# A nanobody against a bacterial thioredoxin domain-containing protein

The target, a bacterial thioredoxin domain-containing protein: MKYLILILIPLLSFSQQDVPEEYWITDSEFEKAINSNEAFGDDNTKPVVVEFWAKFNETNCFADWDKLEDVVYYRIDIAKAPIAKKKYRVRMAPTLIVFKDGVKEVVFKAGLDLLLPADLNEIQESINEINNASKF

The starting nanobody (VHH): QVQLVESGGGLVQAGGSLRLSCVVSGSISSIYYAGWYRQAPGKQRELVAAILDDGSTLYVDSVKGRFTISKDNAKKTVYLQMNSLKPEDTADYFCNLVDEANLTESVWGQGTQVTVSS

This is the structural model for those sequences.
Amino acid sequence: MKYLILILIPLLSFSQQDVPEEYWITDSEFEKAINSNEAFGDDNTKPVVVEFWAKFNETNCFADWDKLEDVVYYRIDIAKAPIAKKKYRVRMAPTLIVFKDGVKEVVFKAGLDLLLPADLNEIQESINEINNASKF
Amino acid sequence: QVQLVESGGGLVQAGGSLRLSCVVSGSISSIYYAGWYRQAPGKQRELVAAILDDGSTLYVDSVKGRFTISKDNAKKTVYLQMNSLKPEDTADYFCNLVDEANLTESVWGQGTQVTVSS
Repeated sequence: MKYLILILIPLLSFSQQDVPEEYWITDSEFEKAINSNEAFGDDNTKPVVVEFWAKFNETNCFADWDKLEDVVYYRIDIAKAPIAKKKYRVRMAPTLIVFKDGVKEVVFKAGLDLLLPADLNEIQESINEINNASKF
Repeated sequence: QVQLVESGGGLVQAGGSLRLSCVVSGSISSIYYAGWYRQAPGKQRELVAAILDDGSTLYVDSVKGRFTISKDNAKKTVYLQMNSLKPEDTADYFCNLVDEANLTESVWGQGTQVTVSS
């Protein structure tokens, strides 16, 4: 007779610091990613948010990435993205940049205290404003 | 293997000055981020001052105008000039540093004690 011990581990935190592999982009994919997005249902494309991430500060990454709505989300490792880092002048991680049709619209960057100055609600409000402005 | 060695702490009278140094032992490319932190007994470690690779700085309100962070990439050293010291500045001071060539983790020093007497 085999004894199976089920250990139930309660998940007390629902913020997820890691993202699935499909949300990671490379430096070479960056420009295509911010310009190639879905436009189904209406004539409006979704904005694209890219989180510039670094291992040294991963505990302060944007953990609510999966709670964003009406946006395409990607993450890029700043240590492996010298071209994008230079082009968009990213000096600190995490830095979130919201793009609309390849144009940088909003930047949220960690301060020298290594913390993002905005939470999910503030970032989502910026996404909503971008989406609402493009309706006209 | 990169290590940080803090020095310059000690006992000082209120109103006095100290200069802390954080020297990199080992090989780095350049200093990307450096922060001075402090921890008083029974308290959480807190940021005091930080400097980024472009020279931009941040200070907590309690030290603005009294403390100056600086770096020397050639000497691989970070400094904290502490003027007009107060008893409430008494703490262990720690350096945290990120190498430009290695953004995978930061490095911490072992700390240097600053004691400010009345």

Residues are numbered sequentially along each chain, not by an antibody scheme. All structures and outcomes here come from computational prediction of the interface, not from measurement.

The site consists mostly of loops. The target's Phe56 meets binder Tyr32, Val98 and Leu103, while the target's Leu112 lies against binder Tyr33, Ala50, Leu52 and Leu58. Alongside these hydrophobic patches, the target's Arg91 forms salt bridges with binder Asp53 and Asp54. Every mutation is made in the binder, on the best design so far, called the incumbent.

## 1. Tyr32 to Ser

The Tyr32 to Ser design is compared with the starting incumbent, and its predicted binding is far worse. Tyr32, in CDR1, rests against the target's Phe56 and hydrogen-bonds to the backbone of target Arg91. The variant has no reliable pose. Serine keeps a hydroxyl but probably lacks the reach and surface to replace the ring.

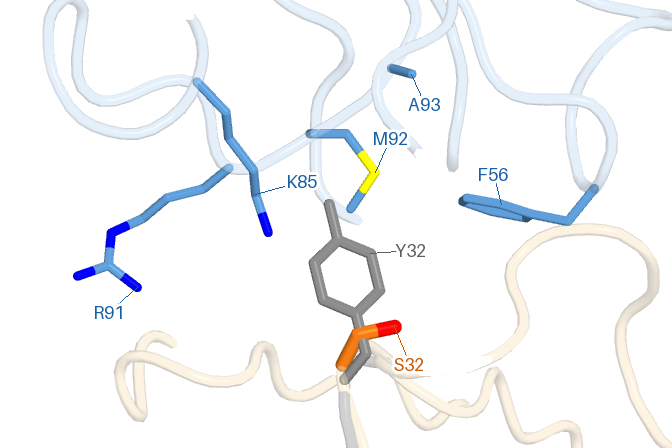
Tyr32 to Ser laid onto the earlier pose, with the old side chain gray, the new one orange, and target residues including Phe56 and Arg91 blue. Each close-up shows one of several predicted models, with close polar atoms joined by dashes; the discussion ignores those that don't recur across predictions.

## 2. Tyr32 to Asp, Glu105 to Tyr

Versus the incumbent, Tyr32 to Asp with Glu105 to Tyr is predicted to bind far worse. A short carboxylate replaces the ring beside target Phe56, while a new ring appears at a CDR3 position that only grazed that residue. The complex cannot be modelled with confidence. Lost packing at position 32 is a plausible cause, though the mutations are not separated.

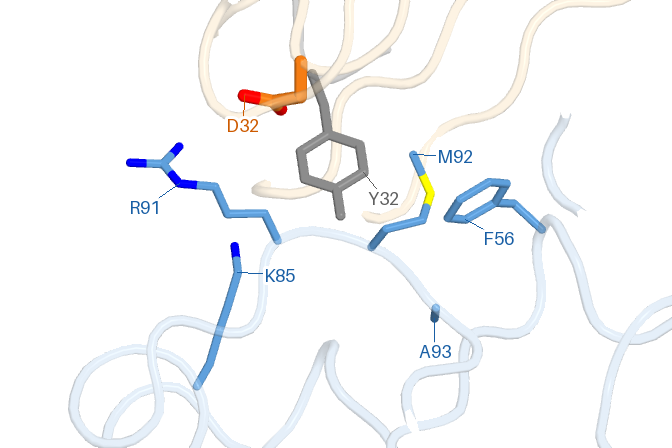
Tyr32 to Asp laid onto the earlier pose, near target Phe56, Lys85 and Arg91.

## 3. Tyr32 to Phe

Tyr32 to Phe is expected to weaken the complex. Phenylalanine keeps the ring but lacks the hydroxyl suited to bonding with the target's Arg91 backbone. That bond may matter in this setting, although the variant's placement is too uncertain to show it.

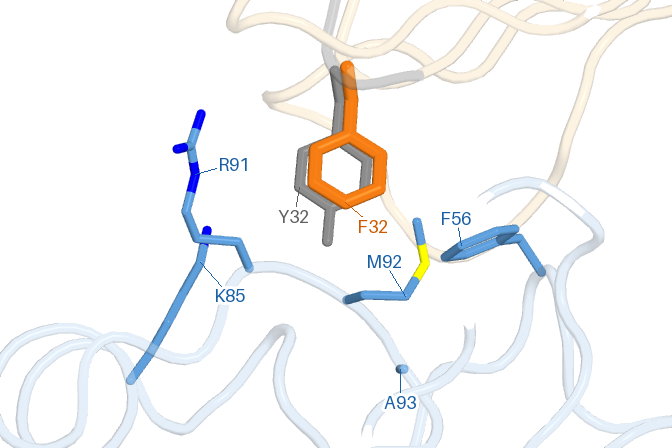
Tyr32 to Phe beside target Phe56, Arg91 and Met92.

## 4. Ala50 to Met

Against the incumbent, Ala50 to Met is predicted to make a much poorer binder. The methyl group of Ala50, in CDR2, touches the target's Leu112. No dependable pose emerges with methionine, which suggests that there is little room here for a long side chain, even a hydrophobic one.

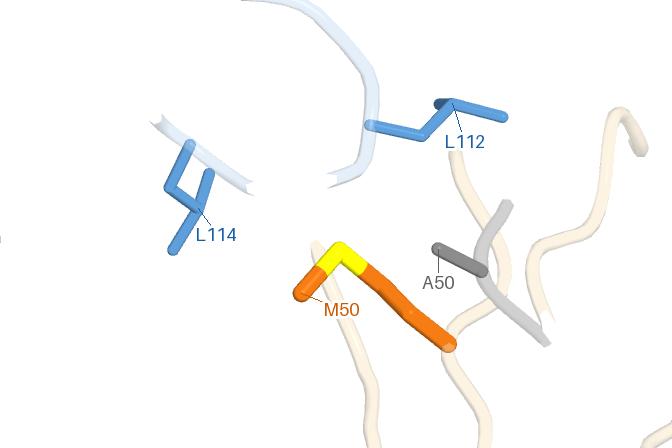
Ala50 to Met beside target Leu112 and Leu114.

## 5. Tyr32 to Phe, Val98 to Ala, Thr104 to Met

The design combining Tyr32 to Phe, Val98 to Ala and Thr104 to Met is judged far worse in predicted binding. Besides removing the tyrosine hydroxyl, it shortens a CDR3 side chain that meets target Phe56 and lengthens one that meets target Lys55. Its binding geometry is unresolved, so the loss cannot be apportioned.

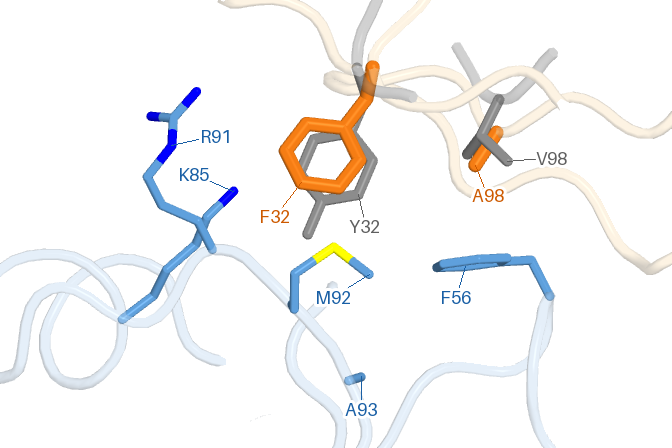
Tyr32 to Phe and Val98 to Ala, with target Phe56, Arg91 and Met92.

## 6. Tyr33 to Ile, Ala50 to Leu, Leu103 to Thr

Versus the incumbent, the combination of Tyr33 to Ile, Ala50 to Leu and Leu103 to Thr binds far worse in the model. Tyr33 contacts target Leu112 and Leu114 and hydrogen-bonds to the Leu112 backbone. Leu103 lies against target Phe56 and Ala79. With no trustworthy new pose, a lost hydrogen bond, reduced packing and crowding at position 50 all remain possible causes.

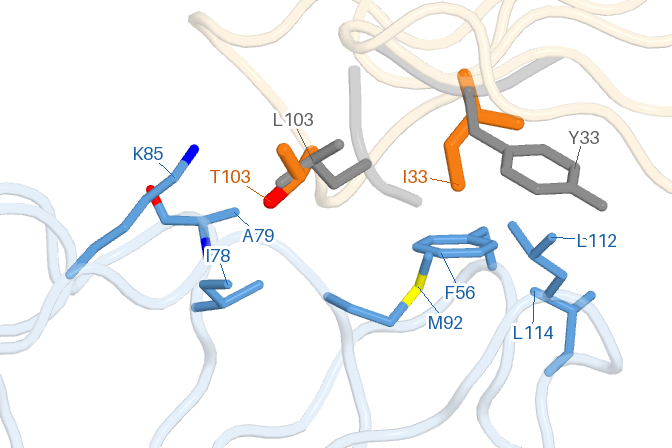
Leu103 to Thr and Tyr33 to Ile, with target Phe56, Ala79, Leu112 and Leu114.

## 7. Leu58 to Asp, Thr104 to Asp

Leu58 to Asp with Thr104 to Asp is expected to strengthen the complex, and this design becomes the incumbent. Position 58 still touches target Leu112, and position 104 still touches target Lys55, so the contacts do not explain the gain. A carboxylate near lysine may be electrostatically favorable, but no salt bridge appears there.

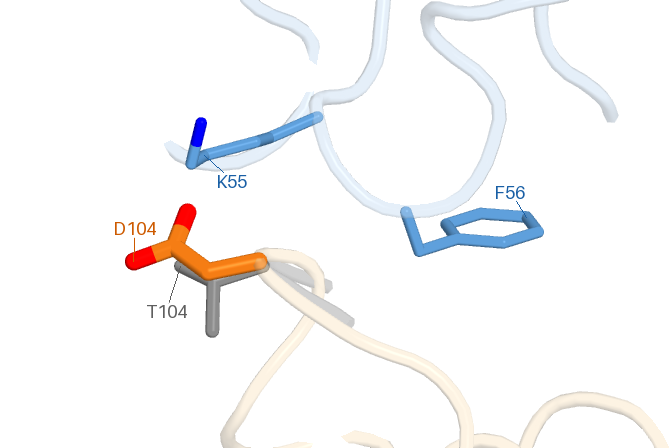
Thr104 to Asp beside target Lys55 and Phe56.

## 8. Leu52 to Ile

Against the incumbent, Leu52 to Ile is predicted to make a better binder, and it is carried forward. In the preceding design, this CDR2 leucine reaches target Arg91, Met92 and Leu112. Isoleucine keeps only Leu112, and binder Tyr33 also loses touch with target Met92. The thinner contacts do not account for the improvement; possibly a beta-branched residue suits the local backbone.

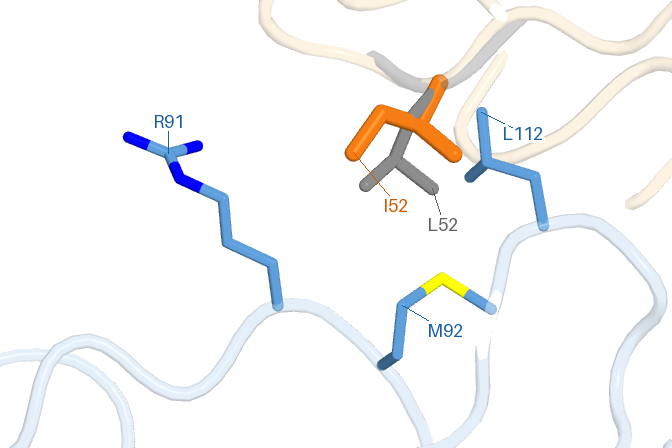
Leu52 to Ile among target Arg91, Met92 and Leu112.

## 9. Tyr32 to Phe, Leu103 to Met, Ser106 to Phe

The design with Tyr32 to Phe, Leu103 to Met and Ser106 to Phe is judged better in predicted binding and becomes the incumbent. Phe32 gives up the hydrogen bond but nestles among target Phe56, Ile78, Lys85, Arg91 and Met92. Met103 keeps the main-chain hydrogen bond to target Phe56 and extends its packing from Ala79 to Phe56 and Ile78. Where Ser106 only brushed target Phe56, Phe106 lies against both it and Leu114.

Elsewhere, binder Tyr33 regains target Met92, binder Asp53 pairs with target Lys85, and binder Asp104 no longer sits near the like charge of target Asp77. Since Tyr32 to Phe alone was unfavorable, its effect probably depends on the surrounding residues.

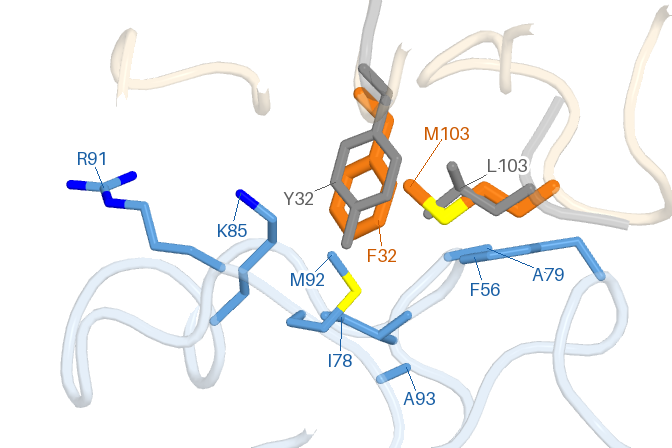
Tyr32 to Phe and Leu103 to Met, with target Phe56, Ile78, Ala79, Lys85 and Met92.

## 10. Phe32 to Tyr, Asp104 to Gly

Versus the incumbent, Phe32 to Tyr with Asp104 to Gly is computed to bind far worse. Tyrosine recovers the bond to the target's Arg91 backbone, but its packing shrinks to Phe56 alone. Glycine scarcely reaches target Lys55, and a salt bridge between binder Glu100 and target Lys85 disappears. Either mutation, or both, could be responsible.

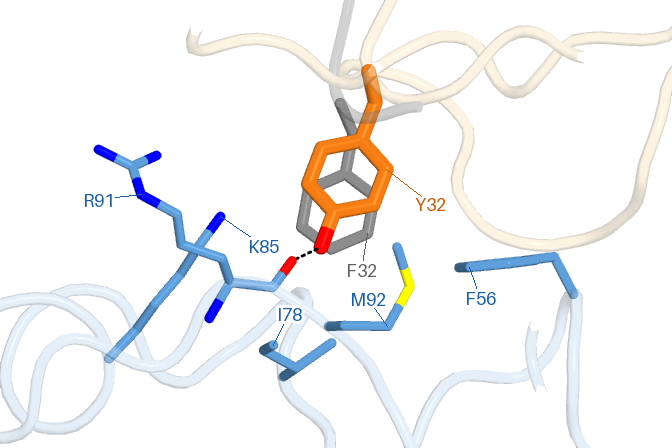
Phe32 to Tyr among target Phe56, Ile78, Lys85 and Arg91.

## 11. Phe106 to Ser

Phe106 to Ser is expected to weaken the complex greatly. Serine loses target Leu114 and only skims Phe56, while binder Phe32 loses target Ile78 and Lys85. This single reversion isolates the value of Phe106, whose ring appears both to bury hydrophobic surface and to help keep Phe32 seated.

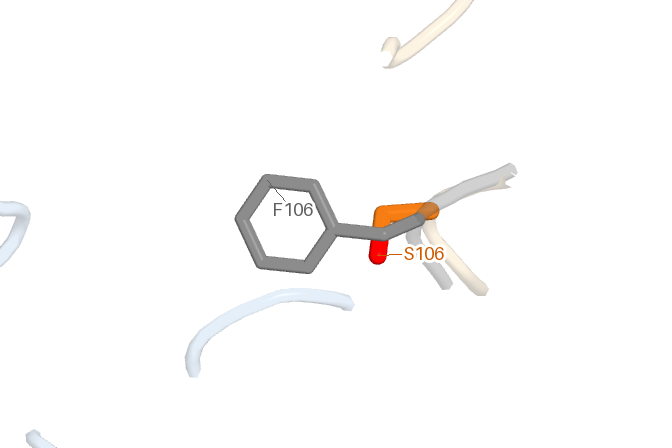
Phe106 to Ser, with the old binder laid onto the new pose and no target residue near enough to draw.

## 12. Met103 to His, Asp104 to Leu

Against the incumbent, Met103 to His with Asp104 to Leu is predicted to make a much poorer binder. Neither new residue holds a steady contact, so this stretch of CDR3 loses its packing and its main-chain bond to target Phe56. Binder Phe32 also parts from target Ile78, Lys85 and Met92. A polar ring on a hydrophobic patch and a leucine beside lysine may both be mismatched.

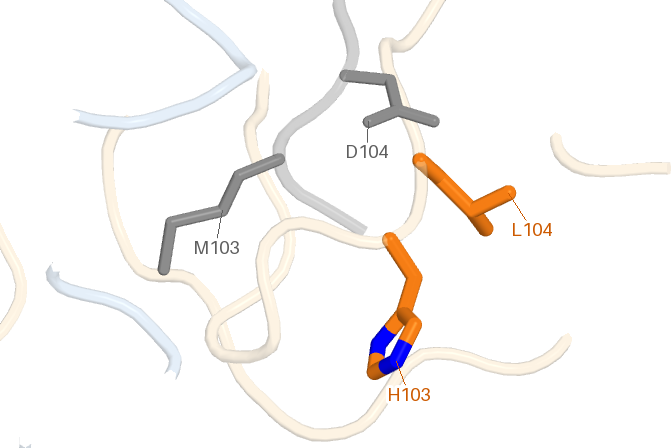
Met103 to His and Asp104 to Leu, with the old binder laid onto the new pose and no target residue within drawing range.

## 13. Phe32 to Asp

The Phe32 to Asp design is judged far worse than the incumbent in computed binding. No convincing pose is found. Although target Lys85 and Arg91 are positively charged, the space they border with Phe56, Ile78 and Met92 seems to call for a ring rather than a partly buried carboxylate.

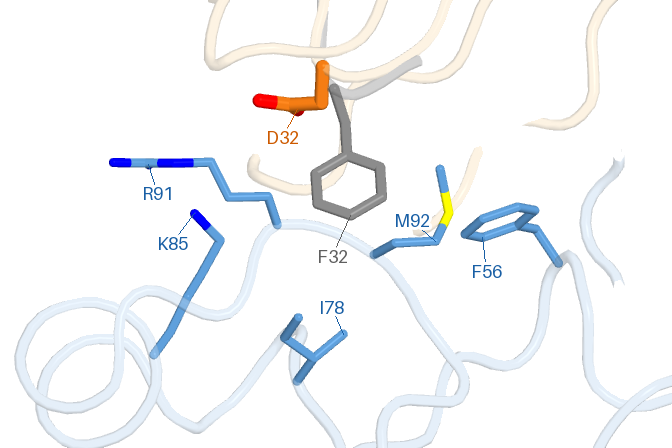
Phe32 to Asp laid onto the earlier pose, among target Phe56, Lys85 and Arg91.

## 14. Phe32 to Leu, Phe106 to Asn

Versus the incumbent, Phe32 to Leu with Phe106 to Asn is predicted to bind far worse. Both binder rings that meet target Phe56 are removed, and the nanobody can no longer be placed reliably. Loss of aromatic packing is the likely reason, with each mutation's share unknown.

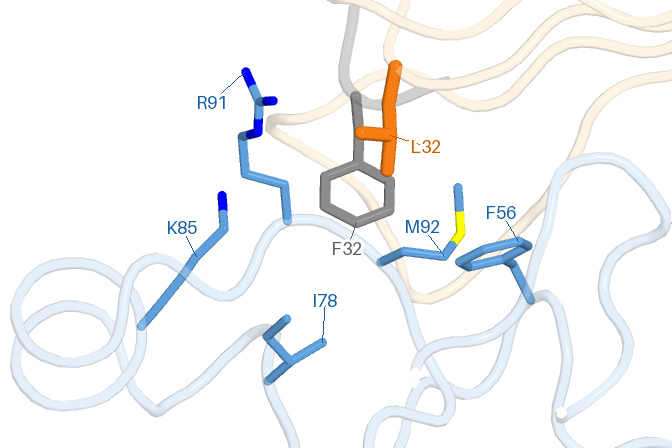
Phe32 to Leu near target Phe56, Ile78 and Met92.

## 15. Phe32 to Tyr, Ser56 to Gly, Asp58 to Arg

Together, Phe32 to Tyr, Ser56 to Gly and Asp58 to Arg are expected to weaken the complex. Arg58 stays against target Leu112 and adds a salt bridge to Asp113, while binder position 56 remains marginal to the interface. Tyr32 again trades broad packing for a hydrogen bond. Binder Tyr33, Ala50 and Asp53 lose target Met92, Leu112 and Lys85, respectively. The new ion pair apparently does not offset these losses.

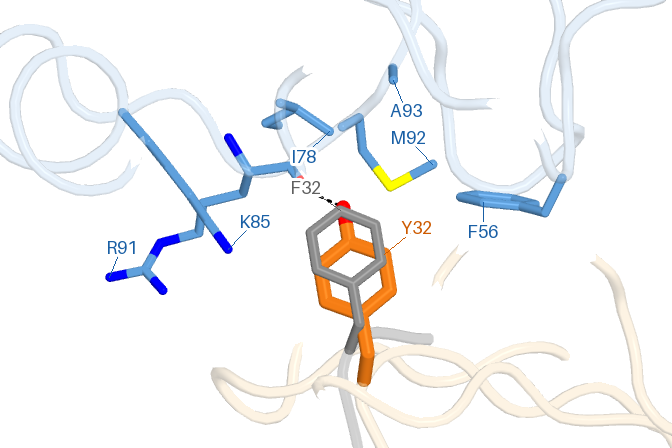
Phe32 to Tyr with target Phe56, Lys85, Arg91 and Met92.

## 16. Phe32 to Leu

Against the incumbent, Phe32 to Leu is predicted to make a much poorer binder. Leucine makes only glancing contact with target Phe56 and Arg91 and loses Ile78, Lys85 and Met92. Hydrophobicity alone seems insufficient without the breadth and flatness of a ring.

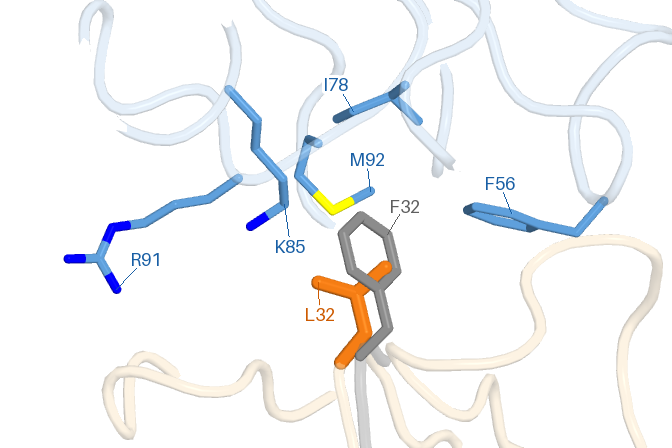
Phe32 to Leu among target Phe56, Ile78, Lys85, Arg91 and Met92.

## The resulting nanobody

The best overall is design 9, whose interface is confidently modelled and whose predicted binding is far better than that of the start. It carries Tyr32 to Phe, Leu52 to Ile, Leu58 to Asp, Leu103 to Met, Thr104 to Asp and Ser106 to Phe.

Its sequence: QVQLVESGGGLVQAGGSLRLSCVVSGSISSIFYAGWYRQAPGKQRELVAAIIDDGSTDYVDSVKGRFTISKDNAKKTVYLQMNSLKPEDTADYFCNLVDEANMDEFVWGQGTQVTVSS

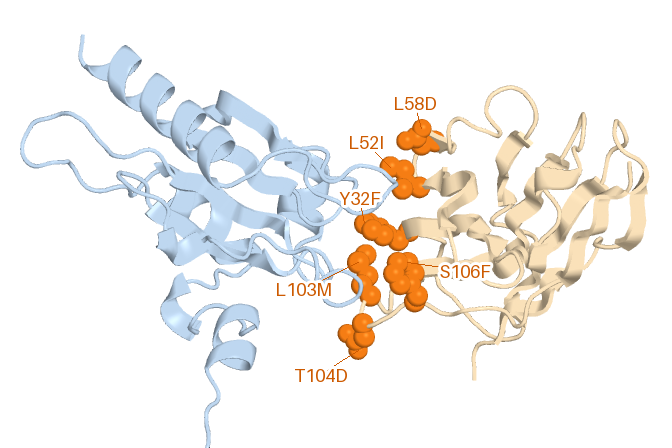
The whole final complex, with the target pale blue, the binder pale orange, and side chains that differ from the start as orange spheres.

## What this target wants

The predictions favor a hydrophobic enclosure around the target's Phe56, built from binder Phe32, Val98, Met103 and Phe106, with a main-chain hydrogen bond from position 103. The rings at 32 and 106 have the clearest support. Tyrosine is preferred at 32 in the starting design, whereas phenylalanine packs more broadly alongside Met103 and Phe106.

At the target's Leu112 and Leu114, the favored binder keeps Tyr33, a small Ala50 and a branched Ile52. Acidic residues complete the interface: binder Asp53 and Glu100 pair with target Lys85, and binder Asp54 with target Arg91. Binder Asp58 and Asp104 are supported only as a pair.

The predictions discourage small, charged or aliphatic residues at binder position 32, bulk at 50, a small polar residue at 106, and changes that detach 103 and 104. An added hydrogen bond or salt bridge is unlikely to help if the aromatic packing is lost with it.